The target was maltose O-acetyltransferase from Pseudobutyrivibrio.

Target sequence: MEIYFRAIISLFINLKNKIFFQGRYKANLLQSFGPRFRVHMSGKDSKIEIGKKTVTRAGMQLRVEGGTLKIGNQCFFNTNMNITCVDEVTIGDYCQFANNIVIVDHDHDYKQGINPGLVSSPIHIGNNVWVGANAVILRGVTIGDNSVIAAGSVVRKDVPANTVLYQKREDNYKSFQ

Starting minibinder: DLREELVLSIELFGPGNRRQRRIMEDAVAEARSAPPENLLPIAQKFMREMREAFFGGDDDPAFEFE

Here is the predicted structure of the unmutated complex.
């Protein structure tokens, strides 16, 4: 079976993005992007680089505002992948992302009082990483090669290579009196 | 526990075709019955098989342009 229409659609998506964002957007010709693949770039220093043979399902959103996003080769992104980058997000080769994952390399700097700016730290995801559904990857995290992030994880700290991260949470209650 | 979190993560991956669905069902069955020392090898096998599914199958044919 041949589904070359996804490859053709991906060429048009890449052409559109190259026209709108010019040298800031670079993607290899060999891609299979699903529906509603959206790119937003602001700032002249923004950069997106996508390797070859990336497959996405529907609803992938890439938002780069002044930073650099690099995605390697042969990655799979399931439905509703969301990456917001103001500093740096790198993803290696052969990574697999399940549904509804959020990657954000920044936060508001609430220590600066009423009008906070942004605090950012690079995110680095190695090769052959599996990120489970509904995971959130926060600023400054490095995830080593061949590691697994269990579904629903909120990743605040580095994960070594060849490691499964799974988290256990307790409910805490405080009533309004 | 690790078993429950791995089974959940496999089940929530979201298979997009028949091959990926079979891989997921097999991995869940293995993870539910395996001794604890086999859980990580099962996860590694699942990752490998799901990646291989990107390059073949009825719904996601091979994407082998060089």
């Amino acid at each position: 079976m041949e589904i070359y229409f996804r490859a053709i659609i991906s060429l048009f998506i890449n052409l559109k993005n190259k026209i709108f964002f010019q040298g800031r957007y670079k993607a290899n010709l060999l891609q299979s992007f699903g529906p509603r693949f959206r790119v937003h770039m602001s700032g002249k220093d923004s950069k997106i680089e996508i390797g070859k043979k990336t497959v996405t399902r529907a609803g992938m959103q890439l938002r780069v505002e002044g930073g650099t996003l690099k995605i390697g080769n042969q990655c799979f992104f399931n439905t509703n992948m969301n990456i917001t980058c103001v500093d740096e997000v790198t993803i290696g080769d052969y990574c697999q992302f399940a549904n509804n994952i959020v990657i954000v390399d920044h936060d508001h700097d609430y220590k600066q009082g009423i009008n906070p700016g942004l605090v950012s730290s690079p995110i680095h995801i190695g090769n052959n990483v599996w990120v489970g559904a509904n995971a959130v990857i926060l600023r400054g995290v490095t995830i080593g090669d061949n590691s697994v992030i269990a579904a629903g994880s909120v990743v605040r700290k580095d994960v070594p290579a060849n490691t499964v991260l799974y988290q256990k949470r307790e409910d805490n209650y405080k009533s309004f009196q | 526990d690790l078993r429950e979190e791995l089974v959940l993560s496999i089940e929530l991956f979201g298979p997009g075709n028949r091959r990926q669905r079979r891989i997921m069902e097999d991995a869940v069955a293995e993870a539910r019955s395996a001794p604890p020392e086999n859980l990580l090898p099962i996860a590694q096998k699942f990752m490998r098989e799901m990646r291989e599914a990107f390059f073949g199958g009825d719904d996601d044919p091979a994407f082998e342009f060089e």

All structures and outcomes here were computed, and no binding was measured.

Round 1 made the substitutions E5F and S9L in the binder's first helix, and the pair was predicted to destabilize the complex severely. Originally, E5 lay against the target's Y166, while S9 packed on the target's W130 and hydrogen-bonded to the backbone of its A151. The variant could not be placed reliably. Leucine cannot make that bond and may have been too bulky, though E5F could also have contributed.

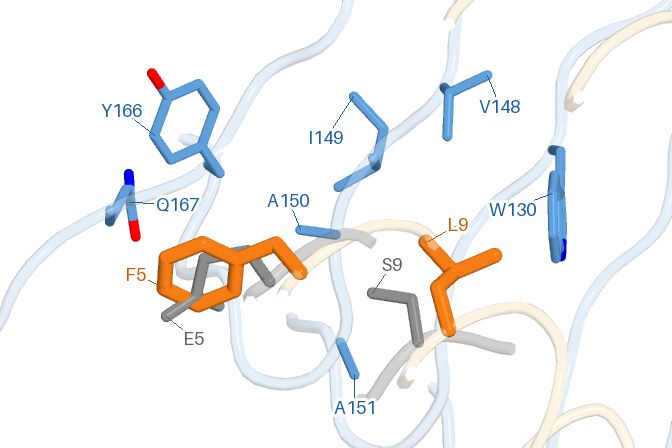
Binder substitutions S9L and E5F near target W130, A151 and Y166, with old side chains in gray, new ones in orange and target residues in blue. The close-ups each come from a single predicted structure, whose polar contacts are dashed; a bond that most other predictions lack is treated as absent in the text.

In round 2, S9N with I10G scored below the starting design. Asparagine kept serine's contacts and also reached the target's A150 and the backbone of its I149. Glycine, however, gave up most of the packing of binder I10 on target W130. That loss, along with glycine's poor fit in helices, probably outweighed the added contacts.

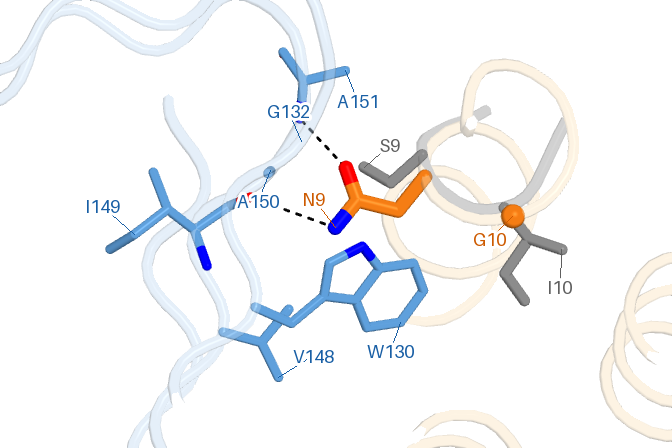
S9N and I10G beside target W130, I149, A150 and A151.

Round 3 combined S9K with M50E and came out far behind in the prediction. No dependable pose emerged. A long, charged lysine may not have fitted where serine met the target's backbone. Binder M50, in the third helix, had only grazed target Q96, but a charge there could have disturbed the binder's own packing.

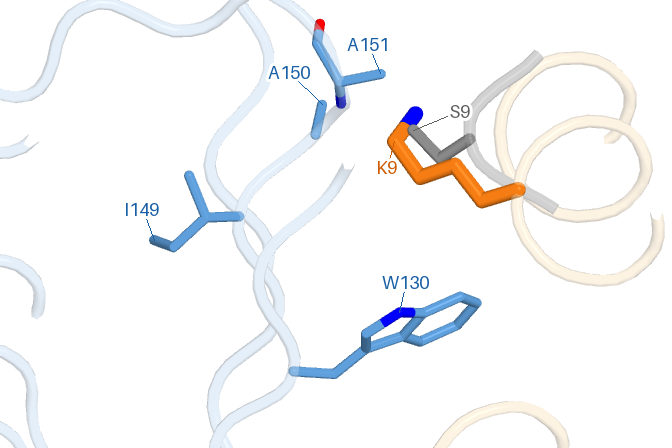
S9K with target W130, A150 and A151.

R51E and E66Y, in round 4, were together predicted to be deleterious. Binder R51 had rested on target Y94 and hydrogen-bonded to target N128, whereas glutamate bonded to target Q74 instead. The tyrosine at the binder's end merely brushed target R57. Losing arginine's long reach along the Y94 ring seemed the likelier cause.

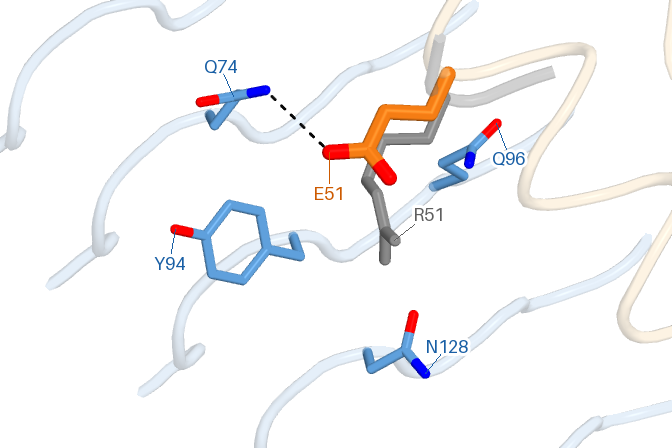
R51E among target Q74, Y94, Q96 and N128.

Round 5 paired S9T with E64R and was predicted to be neutral, so the starting design stayed. Threonine preserved the contact with target W130 and the bond to the A151 backbone, and added packing on A150. Its small, hydroxyl-bearing side chain appeared to suit the site. Binder position 64 had no lasting target contact either way.

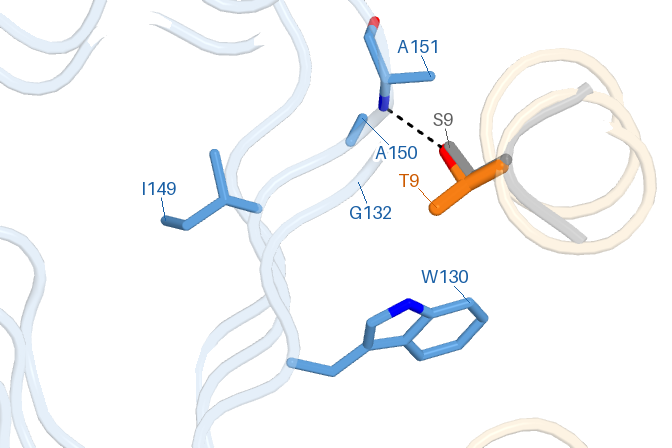
S9T next to target W130, A150 and A151.

The substitutions of round 6, I10R and F65L, were predicted to be very harmful. Binder I10 had covered part of target W130, while F65, in the binder's tail, had only skimmed target L30. With no trustworthy pose, the cause was uncertain, but as in round 2, a nonpolar contact with the tryptophan had been removed.

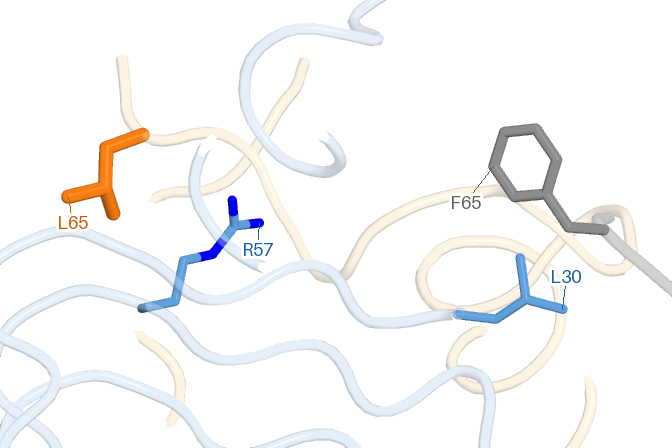
F65L near target L30 and R57, with the variant laid onto the earlier design's pose.

Round 7 tried S9R with R51E, which scored far below the starting design. Again the binder had no reliable placement. R51E had still allowed one in round 4, which pointed toward S9R: like leucine and lysine, arginine was probably too large for the space beside target W130 and A151.

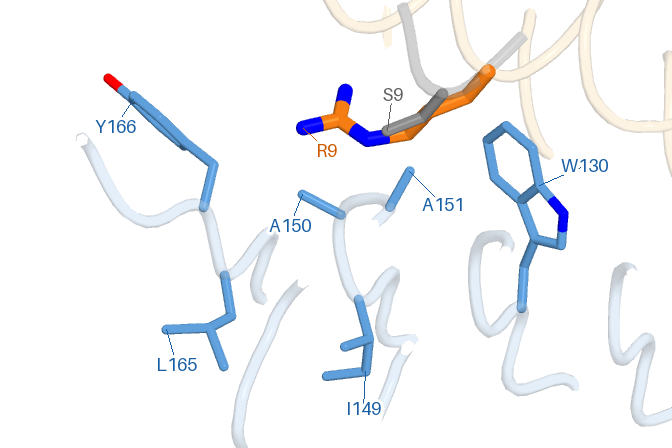
S9R with target W130, A150, A151 and Y166.

In round 8, S9T with L40F was predicted to stabilize the complex, and the variant became the best design so far. Binder T9 kept the backbone bond and packed on target W130, A150 and A151. In the third helix, L40 had touched only target V164, but the broader phenylalanine covered N162 as well. Binder L6 also gained packing on target W130, and binder Q44 formed hydrogen bonds to target N128 and the N146 backbone. Given round 5, L40F was the more plausible source of the gain, although it was never tested alone.

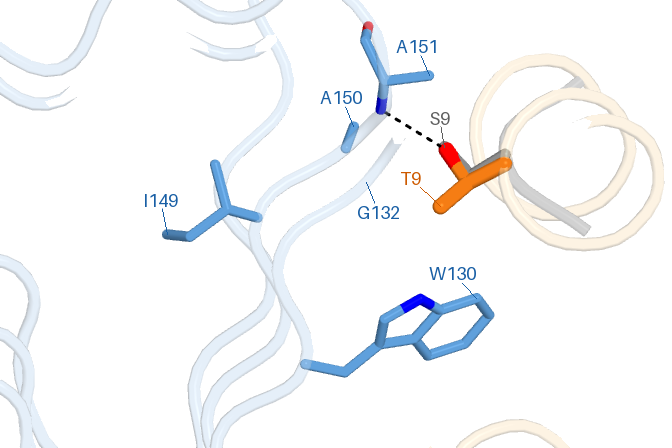
S9T against target W130, I149, A150 and A151.

Round 9 added F63L and E64D, which were predicted to be harmless but no improvement, and were not kept. In the binder's tail, F63 had lain on target L30, Q31, S32 and K53; leucine settled on target I3 and V55 instead. Aspartate just reached target E2. The tail apparently could change partners at little cost.

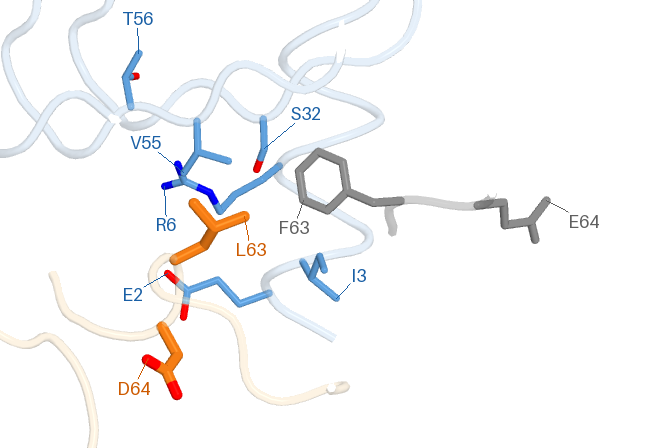
F63L and E64D near target E2, I3, S32 and V55, with the old binder laid onto the new pose.

R51V and F55R, in round 10, were predicted to be strongly deleterious. Valine lost the contact with target Y94 and met Q96 instead. Binder F55 had packed on target K53, V55 and Q74, while arginine retained only the Q74 packing and bonded to the K53 and Q74 backbones. The pose shifted, undoing the binder's L6 contact with target W130 and its Q44 bond to target N128. Either substitution could have caused this, though the loss at Y94 echoed round 4.

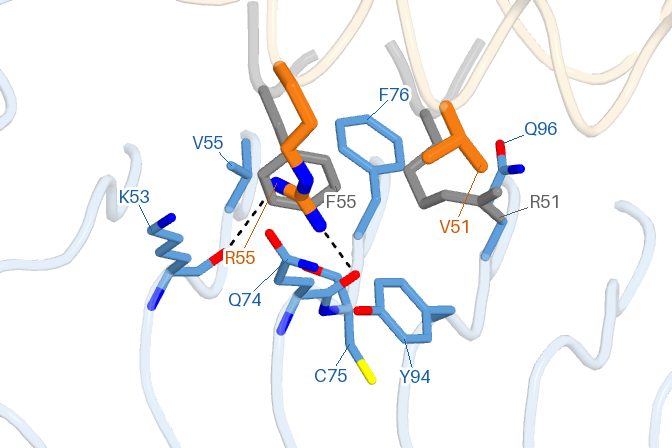
F55R and R51V with target K53, V55, Q74, Y94 and Q96.

Round 11 brought in P15V and E64R, came out ahead in the prediction, and supplied the new best design so far. At binder loop position 15, proline and valine both only brushed target R57, and binder R64 gained just a faint contact with target Y4. These contacts did not explain the gain.

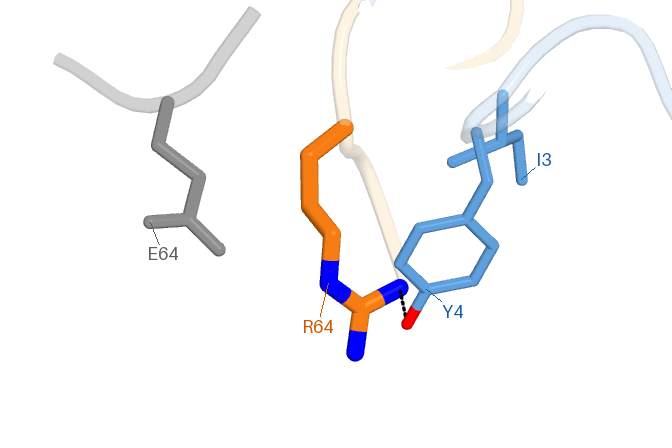
E64R near target I3 and Y4, with the old binder laid onto the new pose.

In round 12, L2F with F40R was predicted to destabilize the complex. Phenylalanine at binder position 2 covered target V164 and Y166, as leucine had. Arginine at 40 traded packing on target N162 and V164 for a bond to the N162 backbone, and binder Q44 lost its bonds to target N128 and N146. This suggested that the patch preferred a nonpolar partner, which may also have helped position Q44.

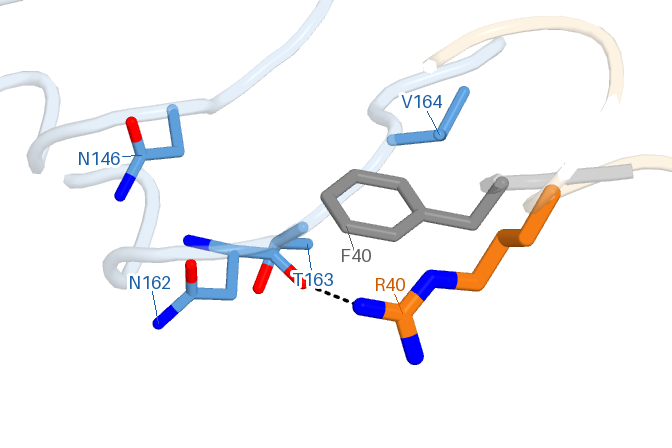
F40R beside target N146, N162 and V164.

Round 13 changed the end of the third helix with F54I and F55Q, a pair predicted to be helpful and carried forward. Isoleucine kept the contact with target F76 and added target V55. Glutamine exchanged packing on target K53, V55 and Q74 for a bond to the K53 backbone, and binder F63 left target L30 and K53. Isoleucine may have taken over the nonpolar role, leaving room for a polar neighbor, but the two effects were not separated.

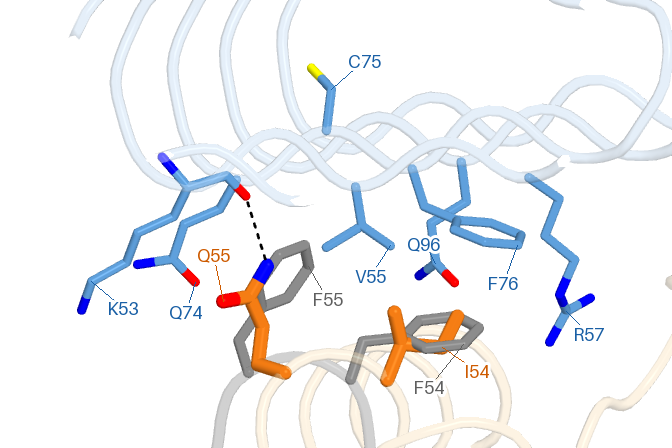
F55Q and F54I with target K53, V55, Q74 and F76.

D1S and E30A, in round 14, scored about level with the best design so far and were dropped. The binder's first residue stayed at the fringe of target Y166 and K168, and its position 30, in the second helix, remained out of steady contact. Neither site appeared to matter much.

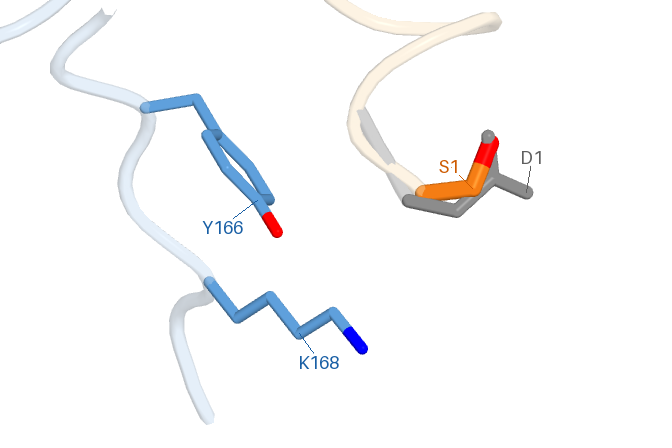
D1S near target Y166 and K168.

Round 15 introduced M50T and Q55E and came out far behind in the prediction. Threonine, like methionine, only grazed target Q96. Glutamate lost the bond to the target's K53 backbone and barely reached its I3. Unlike glutamine, a charged glutamate cannot donate a hydrogen bond, which may explain part of the drop; M50T could also have weakened the helix.

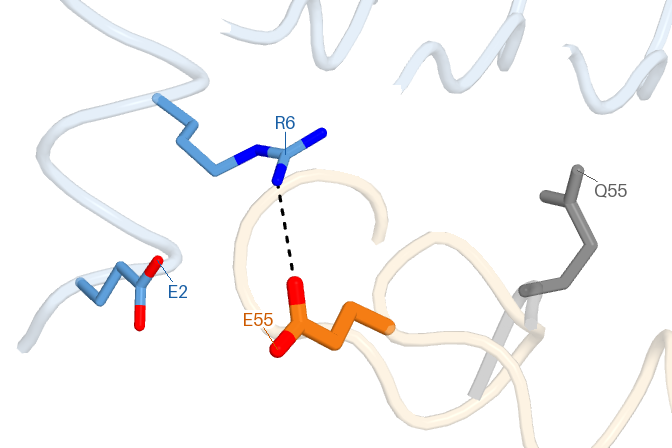
Q55E near target E2 and R6, with the old binder laid onto the new pose.

The best design overall came from round 13 and carried S9T, P15V, L40F, F54I, F55Q and E64R. It scored far above the start, with a confidently predicted interface.

Final sequence: DLREELVLTIELFGVGNRRQRRIMEDAVAEARSAPPENLFPIAQKFMREMREAIQGGDDDPAFRFE

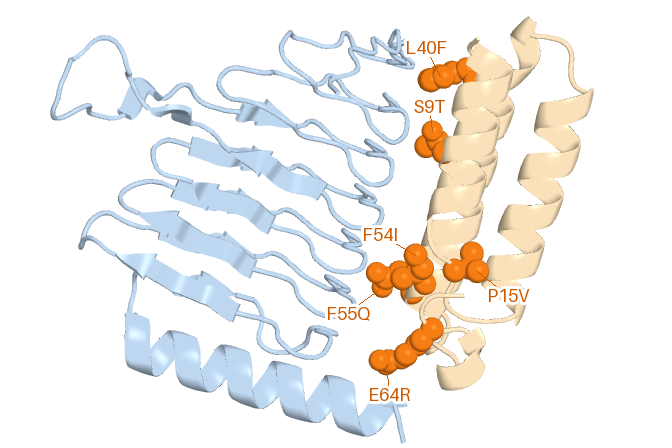
The whole final complex, with the target in pale blue, the binder in pale orange and side chains differing from the start as orange spheres.

Overall, the predictions favored nonpolar cover for target W130, supplied by binder L6, I10, F13, F46 and M47, with a small hydroxyl side chain at binder position 9 bonding to the target's A151 backbone. They also favored phenylalanine at 40 over target N162 and V164, with binder Q44 bonding to target N128 and N146 nearby. Further along that helix, the preferred set was arginine at 51 on target Y94, isoleucine at 54 on target V55 and F76, and uncharged glutamine at 55 by the target's K53 backbone.

The predictions argued against leucine, lysine or arginine at binder position 9, glycine or arginine at 10, arginine at 40, shorter side chains at 51, polar replacements for M50, and either charge at 55. Since every substitution was tested with a partner, these preferences remained inferences.